A strand glutamate, flanked by small and medium nonpolar side chains, marks the site on this bacterial DUF2283 domain-containing protein. The binder is a 125-residue nanobody (VHH). Every structure and every change in binding described here is computed, and none has been confirmed by experiment.

Target sequence: MQITYDREVDALYIRFLKATVTTREVAEGIAVDYAADGRVAGIEILDANKRLKDLEVLRHVVFEETGPDTSTPT

Starting nanobody: QVQLVESGGGSVQAGGSLRLSCAASGNTDSIKAMGWFRQGPGKEREGVASINRGDGIAYYTDSVKGRFTISQDNAKNTIYLQMNSLKPEDTAMYFCAGGRSGYFSLTRTTGINYWGRGTQVTVSS

Modelled complex:
Amino acid sequence: MQITYDREVDALYIRFLKATVTTREVAEGIAVDYAADGRVAGIEILDANKRLKDLEVLRHVVFEETGPDTSTPT
Amino acid sequence: QVQLVESGGGSVQAGGSLRLSCAASGNTDSIKAMGWFRQGPGKEREGVASINRGDGIAYYTDSVKGRFTISQDNAKNTIYLQMNSLKPEDTAMYFCAGGRSGYFSLTRTTGINYWGRGTQVTVSS
């Protein structure tokens, strides 16, 4: 998985696999890139400062695997 | 200092094919991605296809998936758009676009630094 932030254009891109893709906008400024078999190949977030509010979250990434029933209420 | 020139536009009946070309000149080393946008009558400009010049990954909008193919010839600083199974709704001015970043958006115009003047494609029923 590759996360790229372009400071000049304020765009965030998350790539899960390198493939030819079909890009679909799923919400204002957010697009999903699909591979030919329908798998998600990437996610595009435009105007990332506006949409994420705090880009400092990109400096610390935590991957956690949780069970089928989370014990953390919200 | 970068110039993008489109060619290959014209009129064709529905179901037909056309191939567009876009040649880049000037400081072409600054261009990391190239692609095609289009603007139909009374519509906003929309993305069609793009290609990253370094890794060759191509991006398409859903409306042209399976019908259009973008390709590149880096020795000629040229991209192509092969348009098959053309429909009347494909009628538009087609613009070549170039970006200094290896990424630019097909759903918006974000990341596009250079535009061509456009070439007209007309598909009649």

Numbering runs sequentially along each chain, without an antibody scheme. At the start, the binder's CDR2 and adjoining framework pair backbone to backbone with target Val21 and Thr23, while CDR3 covers the glutamate, Glu44, and nearby Val9, Ala11 and Leu46. Each round mutates the best design so far, called the baseline.

Round 1 tries Ala58Met in CDR2, and with it the binder is predicted to hold the target more tightly. Methionine keeps the backbone hydrogen bond to target Val21 and also reaches Thr20, so added packing beside the paired strands probably helps. The mutation joins the baseline.

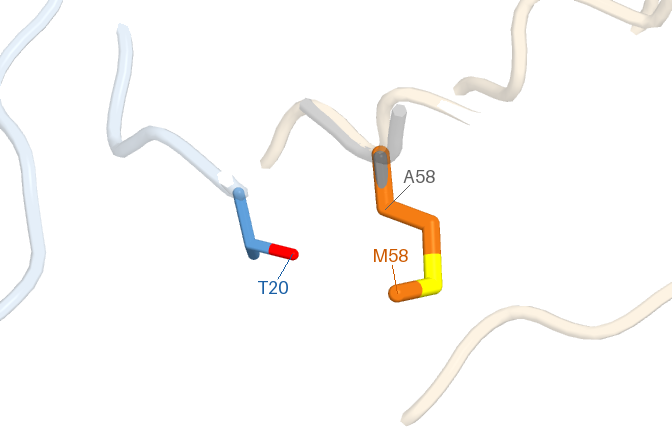
Ala58Met beside target Thr20, with the old side chain gray, the new one orange and the target blue. Each close-up shows one of several predicted models, with close polar atoms joined by dashes; the text goes by what most predictions agree on, which may be fewer bonds.

Round 2 assesses Ser101Asp in CDR3; the variant is predicted to bind far less strongly than the baseline. Serine hydrogen-bonds to target Asp6, where a second carboxylate would plausibly be repelled. The variant cannot be placed reliably on the target, so its contacts are unknown. Serine stays.

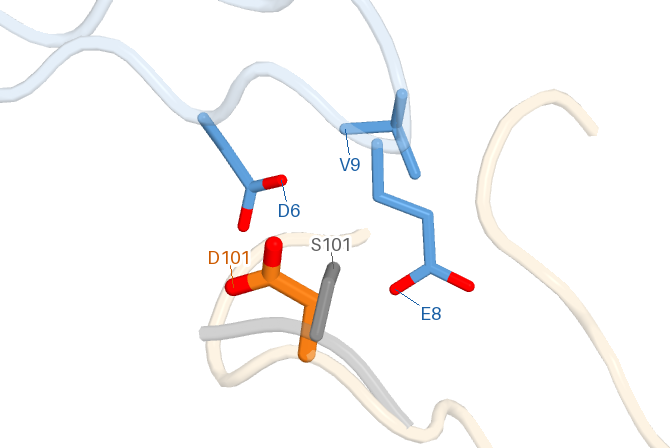
Ser101Asp laid onto the earlier pose, near target Asp6, Glu8 and Val9.

In round 3, the computed outcome of Tyr103Lys in CDR3 is a complex about as stable as before. Tyrosine lies against target Ala11, Glu44 and Leu46, whereas lysine touches Tyr13 and forms a salt bridge with Glu44. The charge pair may offset the lost packing. The baseline is unchanged.

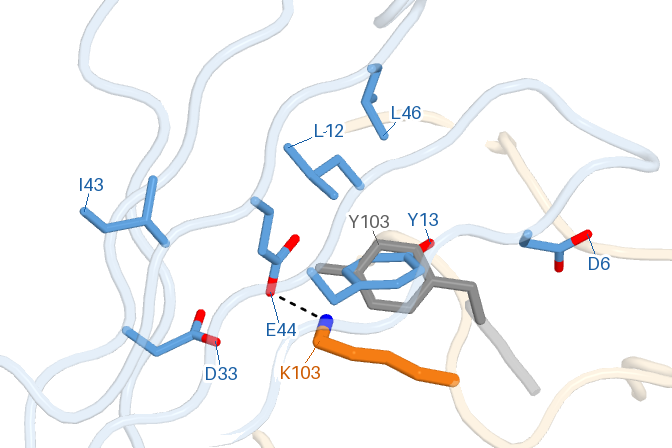
Tyr103Lys among target Tyr13, Asp33, Glu44 and Leu46.

The predicted verdict on round 4, Arg100Tyr in CDR3, is reduced binding. Arginine's salt bridge to target Glu8 disappears, and tyrosine finds no lasting partner. Binder Arg108 also comes close to the like-charged target Arg51. This round cannot say which change matters, and the mutation is dropped.

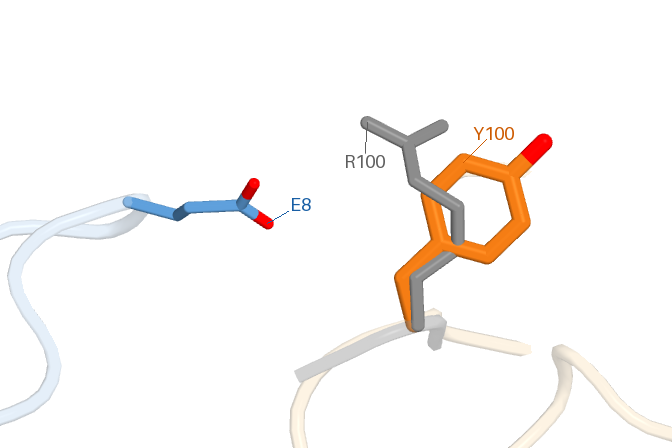
Arg100Tyr beside target Glu8.

Under Tyr59Arg in CDR2, round 5, modelled binding is better. Tyrosine rests against target Val21 and Asp33; arginine keeps the Val21 contact and forms a salt bridge with Asp33, which likely suits this acidic patch. Binder Ser105 and Thr107 also gain hydrogen bonds to target Glu44. The baseline now carries Met58 and Arg59.

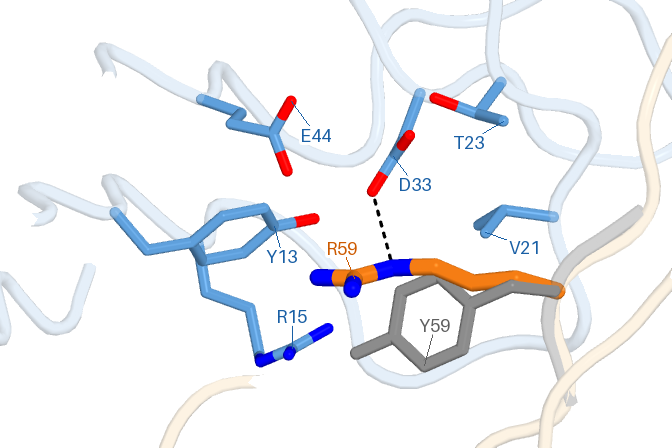
Tyr59Arg with target Val21, Asp33 and Glu44.

In round 6, Met58Lys, Arg59Tyr and Ser105His together are expected to make a far looser binder. Lys58 keeps the backbone pairing, and His105 in CDR3 keeps serine's contacts with target Glu44 and Leu46 while adding Ala11. Tyr59 gives up the salt bridge to target Asp33, a likely cost given round 5, though the other mutations may contribute. None is kept.

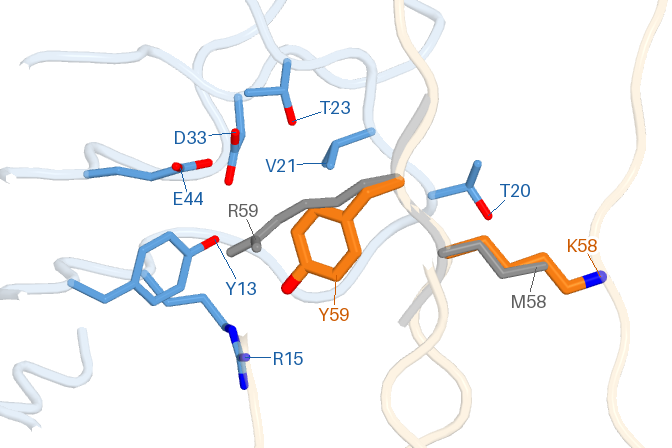
Arg59Tyr and Met58Lys near target Thr20, Val21 and Asp33.

Once Thr107Leu is introduced into CDR3 in round 7, the nanobody is predicted to bind much as before. Leucine still touches target Glu25 and swaps the hydrogen bond to Glu44 for nonpolar contact with Ala31 and Leu46, apparently an even trade. Threonine stays.

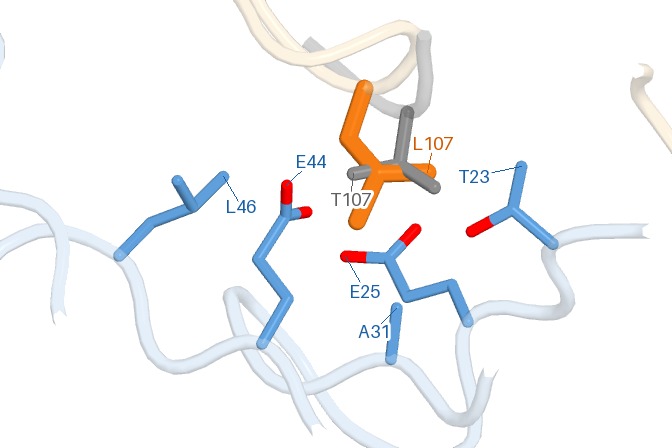
Thr107Leu with target Glu25, Ala31, Glu44 and Leu46.

Round 8 assesses the reversion Met58Ala; the variant is computed to bind less strongly than the baseline. Both residues make the backbone bond to target Val21, and methionine shows no steady Thr20 contact in this baseline, so the contacts do not explain the loss. The result does agree with round 1, and Met58 stays.

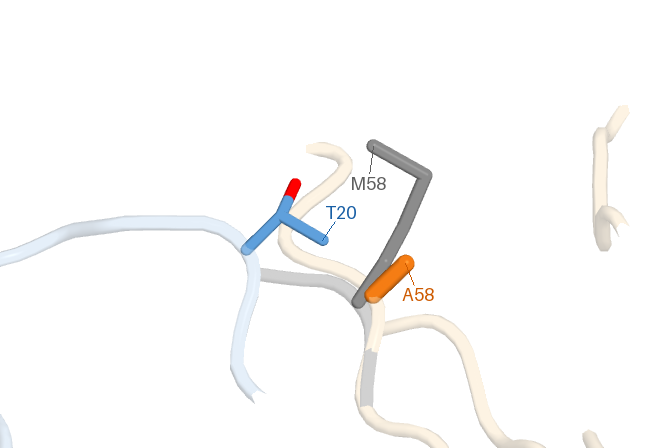
Met58Ala beside target Thr20.

In round 9, Tyr103Ser leaves the modelled complex about as stable. The ring's contacts with target Ala11, Tyr13 and Glu44 go, while serine hydrogen-bonds to Asp6 and touches Val9. As in round 3, an aromatic ring seems dispensable here. The baseline stands.

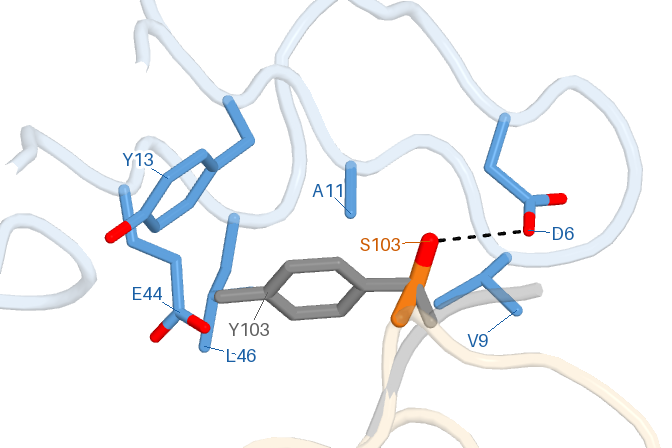
Tyr103Ser with target Asp6, Val9, Ala11, Tyr13 and Glu44.

Round 10 combines Gly102Ala, Ser105Leu and Thr110Trp in CDR3, and the predicted verdict is reduced binding. Position 102 loses its backbone hydrogen bond to target Asp6. Leu105 stays against target Leu46 but cannot replace serine's bond to Glu44, and Trp110 meets target Asp47 in place of Val9 and Leu46. The cost cannot be assigned to one mutation, and all are dropped.

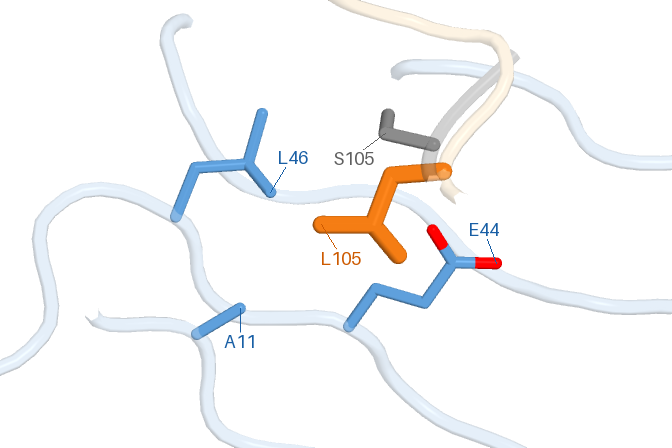
Ser105Leu with target Ala11, Glu44 and Leu46.

Under Thr110Trp alone, round 11, predicted binding is worse. Tryptophan keeps threonine's contacts with target Val9 and Leu46 and even hydrogen-bonds to the Val9 backbone. Binder Gly102 and Tyr103 lose contacts with target Asp6, but they also do so in the neutral round 7, so the contacts give no clear cause. The ring may simply be too bulky. Threonine stays.

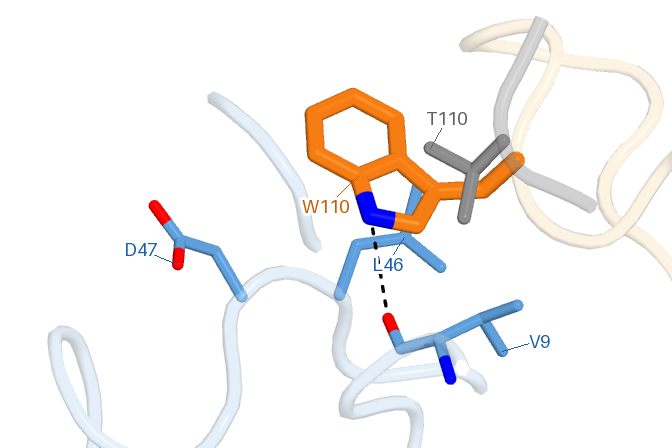
Thr110Trp with target Val9, Leu46 and Asp47.

In round 12, Thr110Ser is expected to make the binder neither appreciably tighter nor looser. Serine only grazes target Val9 and no longer reaches Leu46, which suggests that threonine's methyl group contributes little. The mutation is not carried forward.

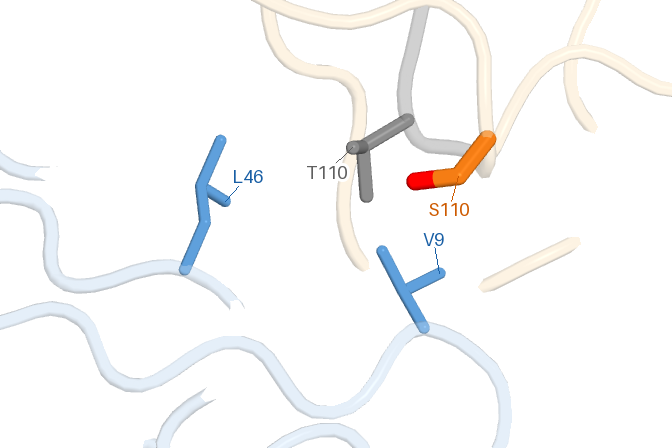
Thr110Ser with target Val9 and Leu46.

With Arg59Leu in place in round 13, the binder is predicted to hold the target far more loosely. Leucine retains the contact with target Val21 but loses the salt bridge to Asp33. A purely nonpolar side chain probably leaves the nearby carboxylates without a partner. Arg59 stays.

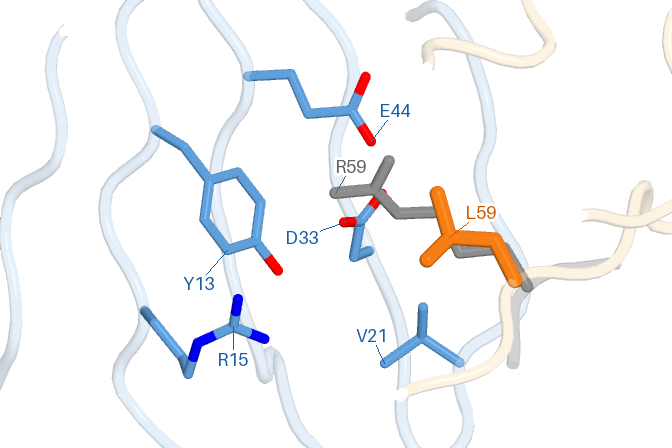
Arg59Leu with target Val21, Asp33 and Glu44.

Round 14 assesses Arg100Gln; the variant is computed to bind about as strongly as the baseline. The salt bridge to target Glu8 is lost with nothing in its place, so it appears dispensable. The loss in round 4 therefore more likely reflects something particular to tyrosine. The baseline is unchanged.

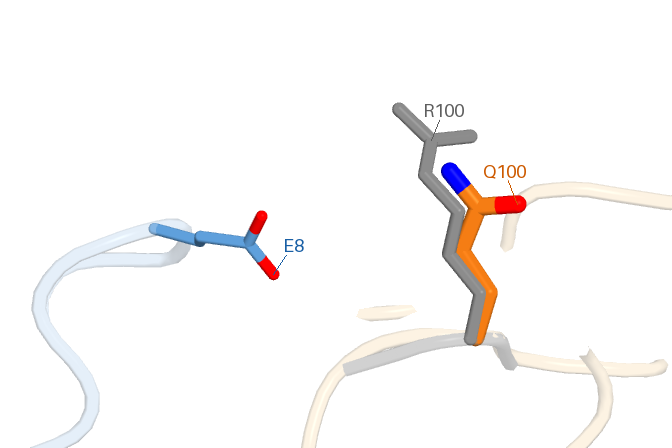
Arg100Gln beside target Glu8.

In round 15, the predicted outcome of Leu106Gly in CDR3 is a less stable complex. Leucine rests on target Thr23, while glycine merely brushes Glu44. Lost packing and a more flexible loop could both contribute. Leucine stays.

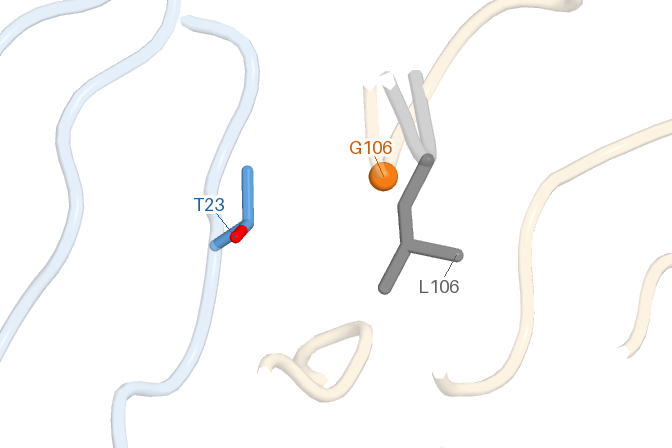
Leu106Gly beside target Thr23.

For Arg100Ser, Ser105Leu and Leu106Ile in round 16, the computed verdict is greatly reduced binding. Ser100 hardly reaches target Glu8, Leu105 lies against target Glu44 without serine's hydrogen bond, and Ile106 keeps the contact with target Thr23. Covering a carboxylate with leucine is a plausible cost, but Ser105Leu is not isolated here or in round 10. The set is dropped.

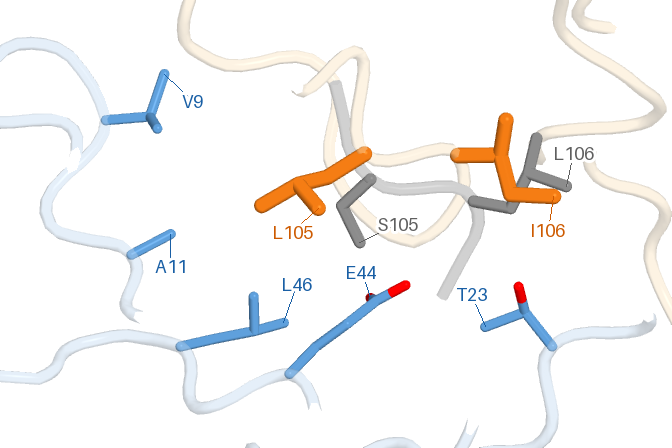
Ser105Leu and Leu106Ile with target Thr23, Glu44 and Leu46.

Under Arg59Gln, Tyr103Lys and Ser105Tyr, round 17, predicted binding is better. Gln59 gives up the salt bridge to target Asp33 but hydrogen-bonds to Thr23 and Glu44. Lys103 loses tyrosine's contacts with target Asp6 and Ala11 and forms salt bridges with Asp33 and Glu44. Tyr105 trades serine's hydrogen bond for broad packing across target Val9, Ala11, Tyr13, Glu44 and Leu46.

The roles appear to be redistributed, with the positive charge moving from binder position 59 to 103 and the ring from 103 to 105. Tyr103Lys alone is neutral on an earlier baseline, and the credit belongs to the set, which becomes the new baseline.

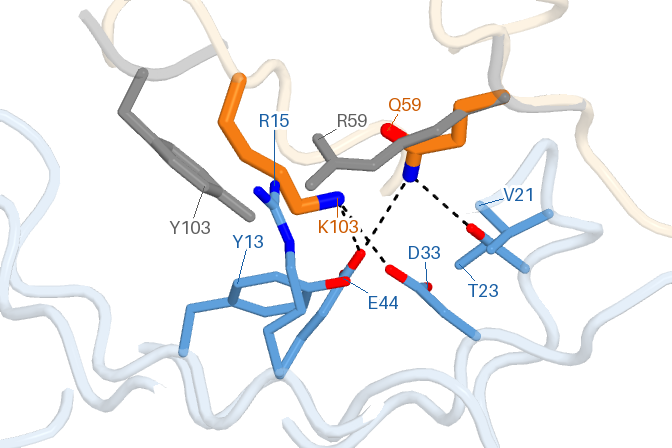
Tyr103Lys and Arg59Gln, with the old binder laid onto the new pose, near target Tyr13, Thr23, Asp33 and Glu44.

In round 18, Gly99Val, Thr107Leu and Thr110Met in CDR3 are expected to leave the binder about as tight as the baseline. Position 99 has no lasting target contact either way. Leu107 adds target Leu46 to its Glu25 contact, and Met110 adds target Glu8 to Val9, while binder Asn113 loses its hydrogen bond to Glu8. The extra packing brings no evident net gain, and the set is not kept.

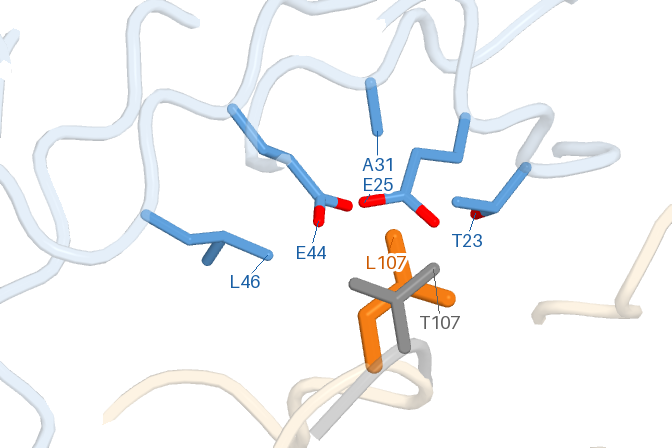
Thr107Leu with target Glu25 and Leu46.

The best design overall comes from round 17 and differs from the start by Ala58Met, Tyr59Gln, Tyr103Lys and Ser105Tyr. It is predicted to bind far better than the starting nanobody, with moderate confidence in the modelled interface.

Final nanobody: QVQLVESGGGSVQAGGSLRLSCAASGNTDSIKAMGWFRQGPGKEREGVASINRGDGIMQYTDSVKGRFTISQDNAKNTIYLQMNSLKPEDTAMYFCAGGRSGKFYLTRTTGINYWGRGTQVTVSS

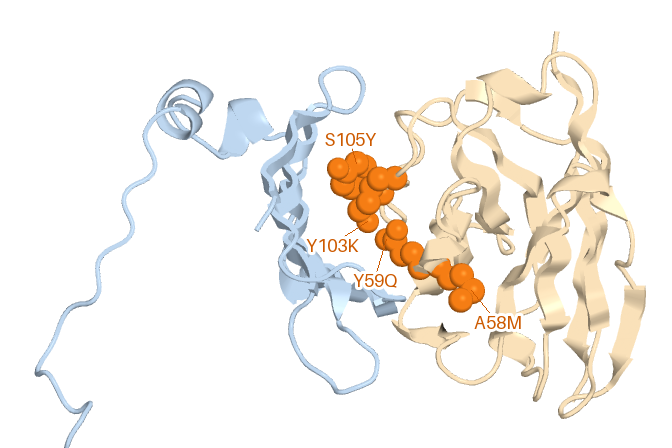
The whole final complex, with the target pale blue, the binder pale orange and the side chains that differ from the start as orange spheres.

The predictions favor a binder whose residues 58, 60 and 62 pair their backbone with target Val21 and Thr23, with methionine rather than alanine at 58, beside target Thr20. They favor charged or hydrogen-bonding partners for target Asp33 and Glu44: Arg59, or better, Gln59 and Lys103 combined with Tyr105 over the neighboring nonpolar surface. Binder Ser101 and Leu106 are worth keeping. Around this core, binder Asp62 pairs with target Arg24 and binder Arg108 with target Glu25, Glu28 and Asp47, though neither position is tested by mutation.

The predictions tolerate glutamine at binder position 100, leucine at 107 and serine at 110. They disfavor leucine at 59, aspartate at 101, glycine at 106, tyrosine at 100 and tryptophan at 110. Leucine at 105 is also suspect, although it appears only in combinations.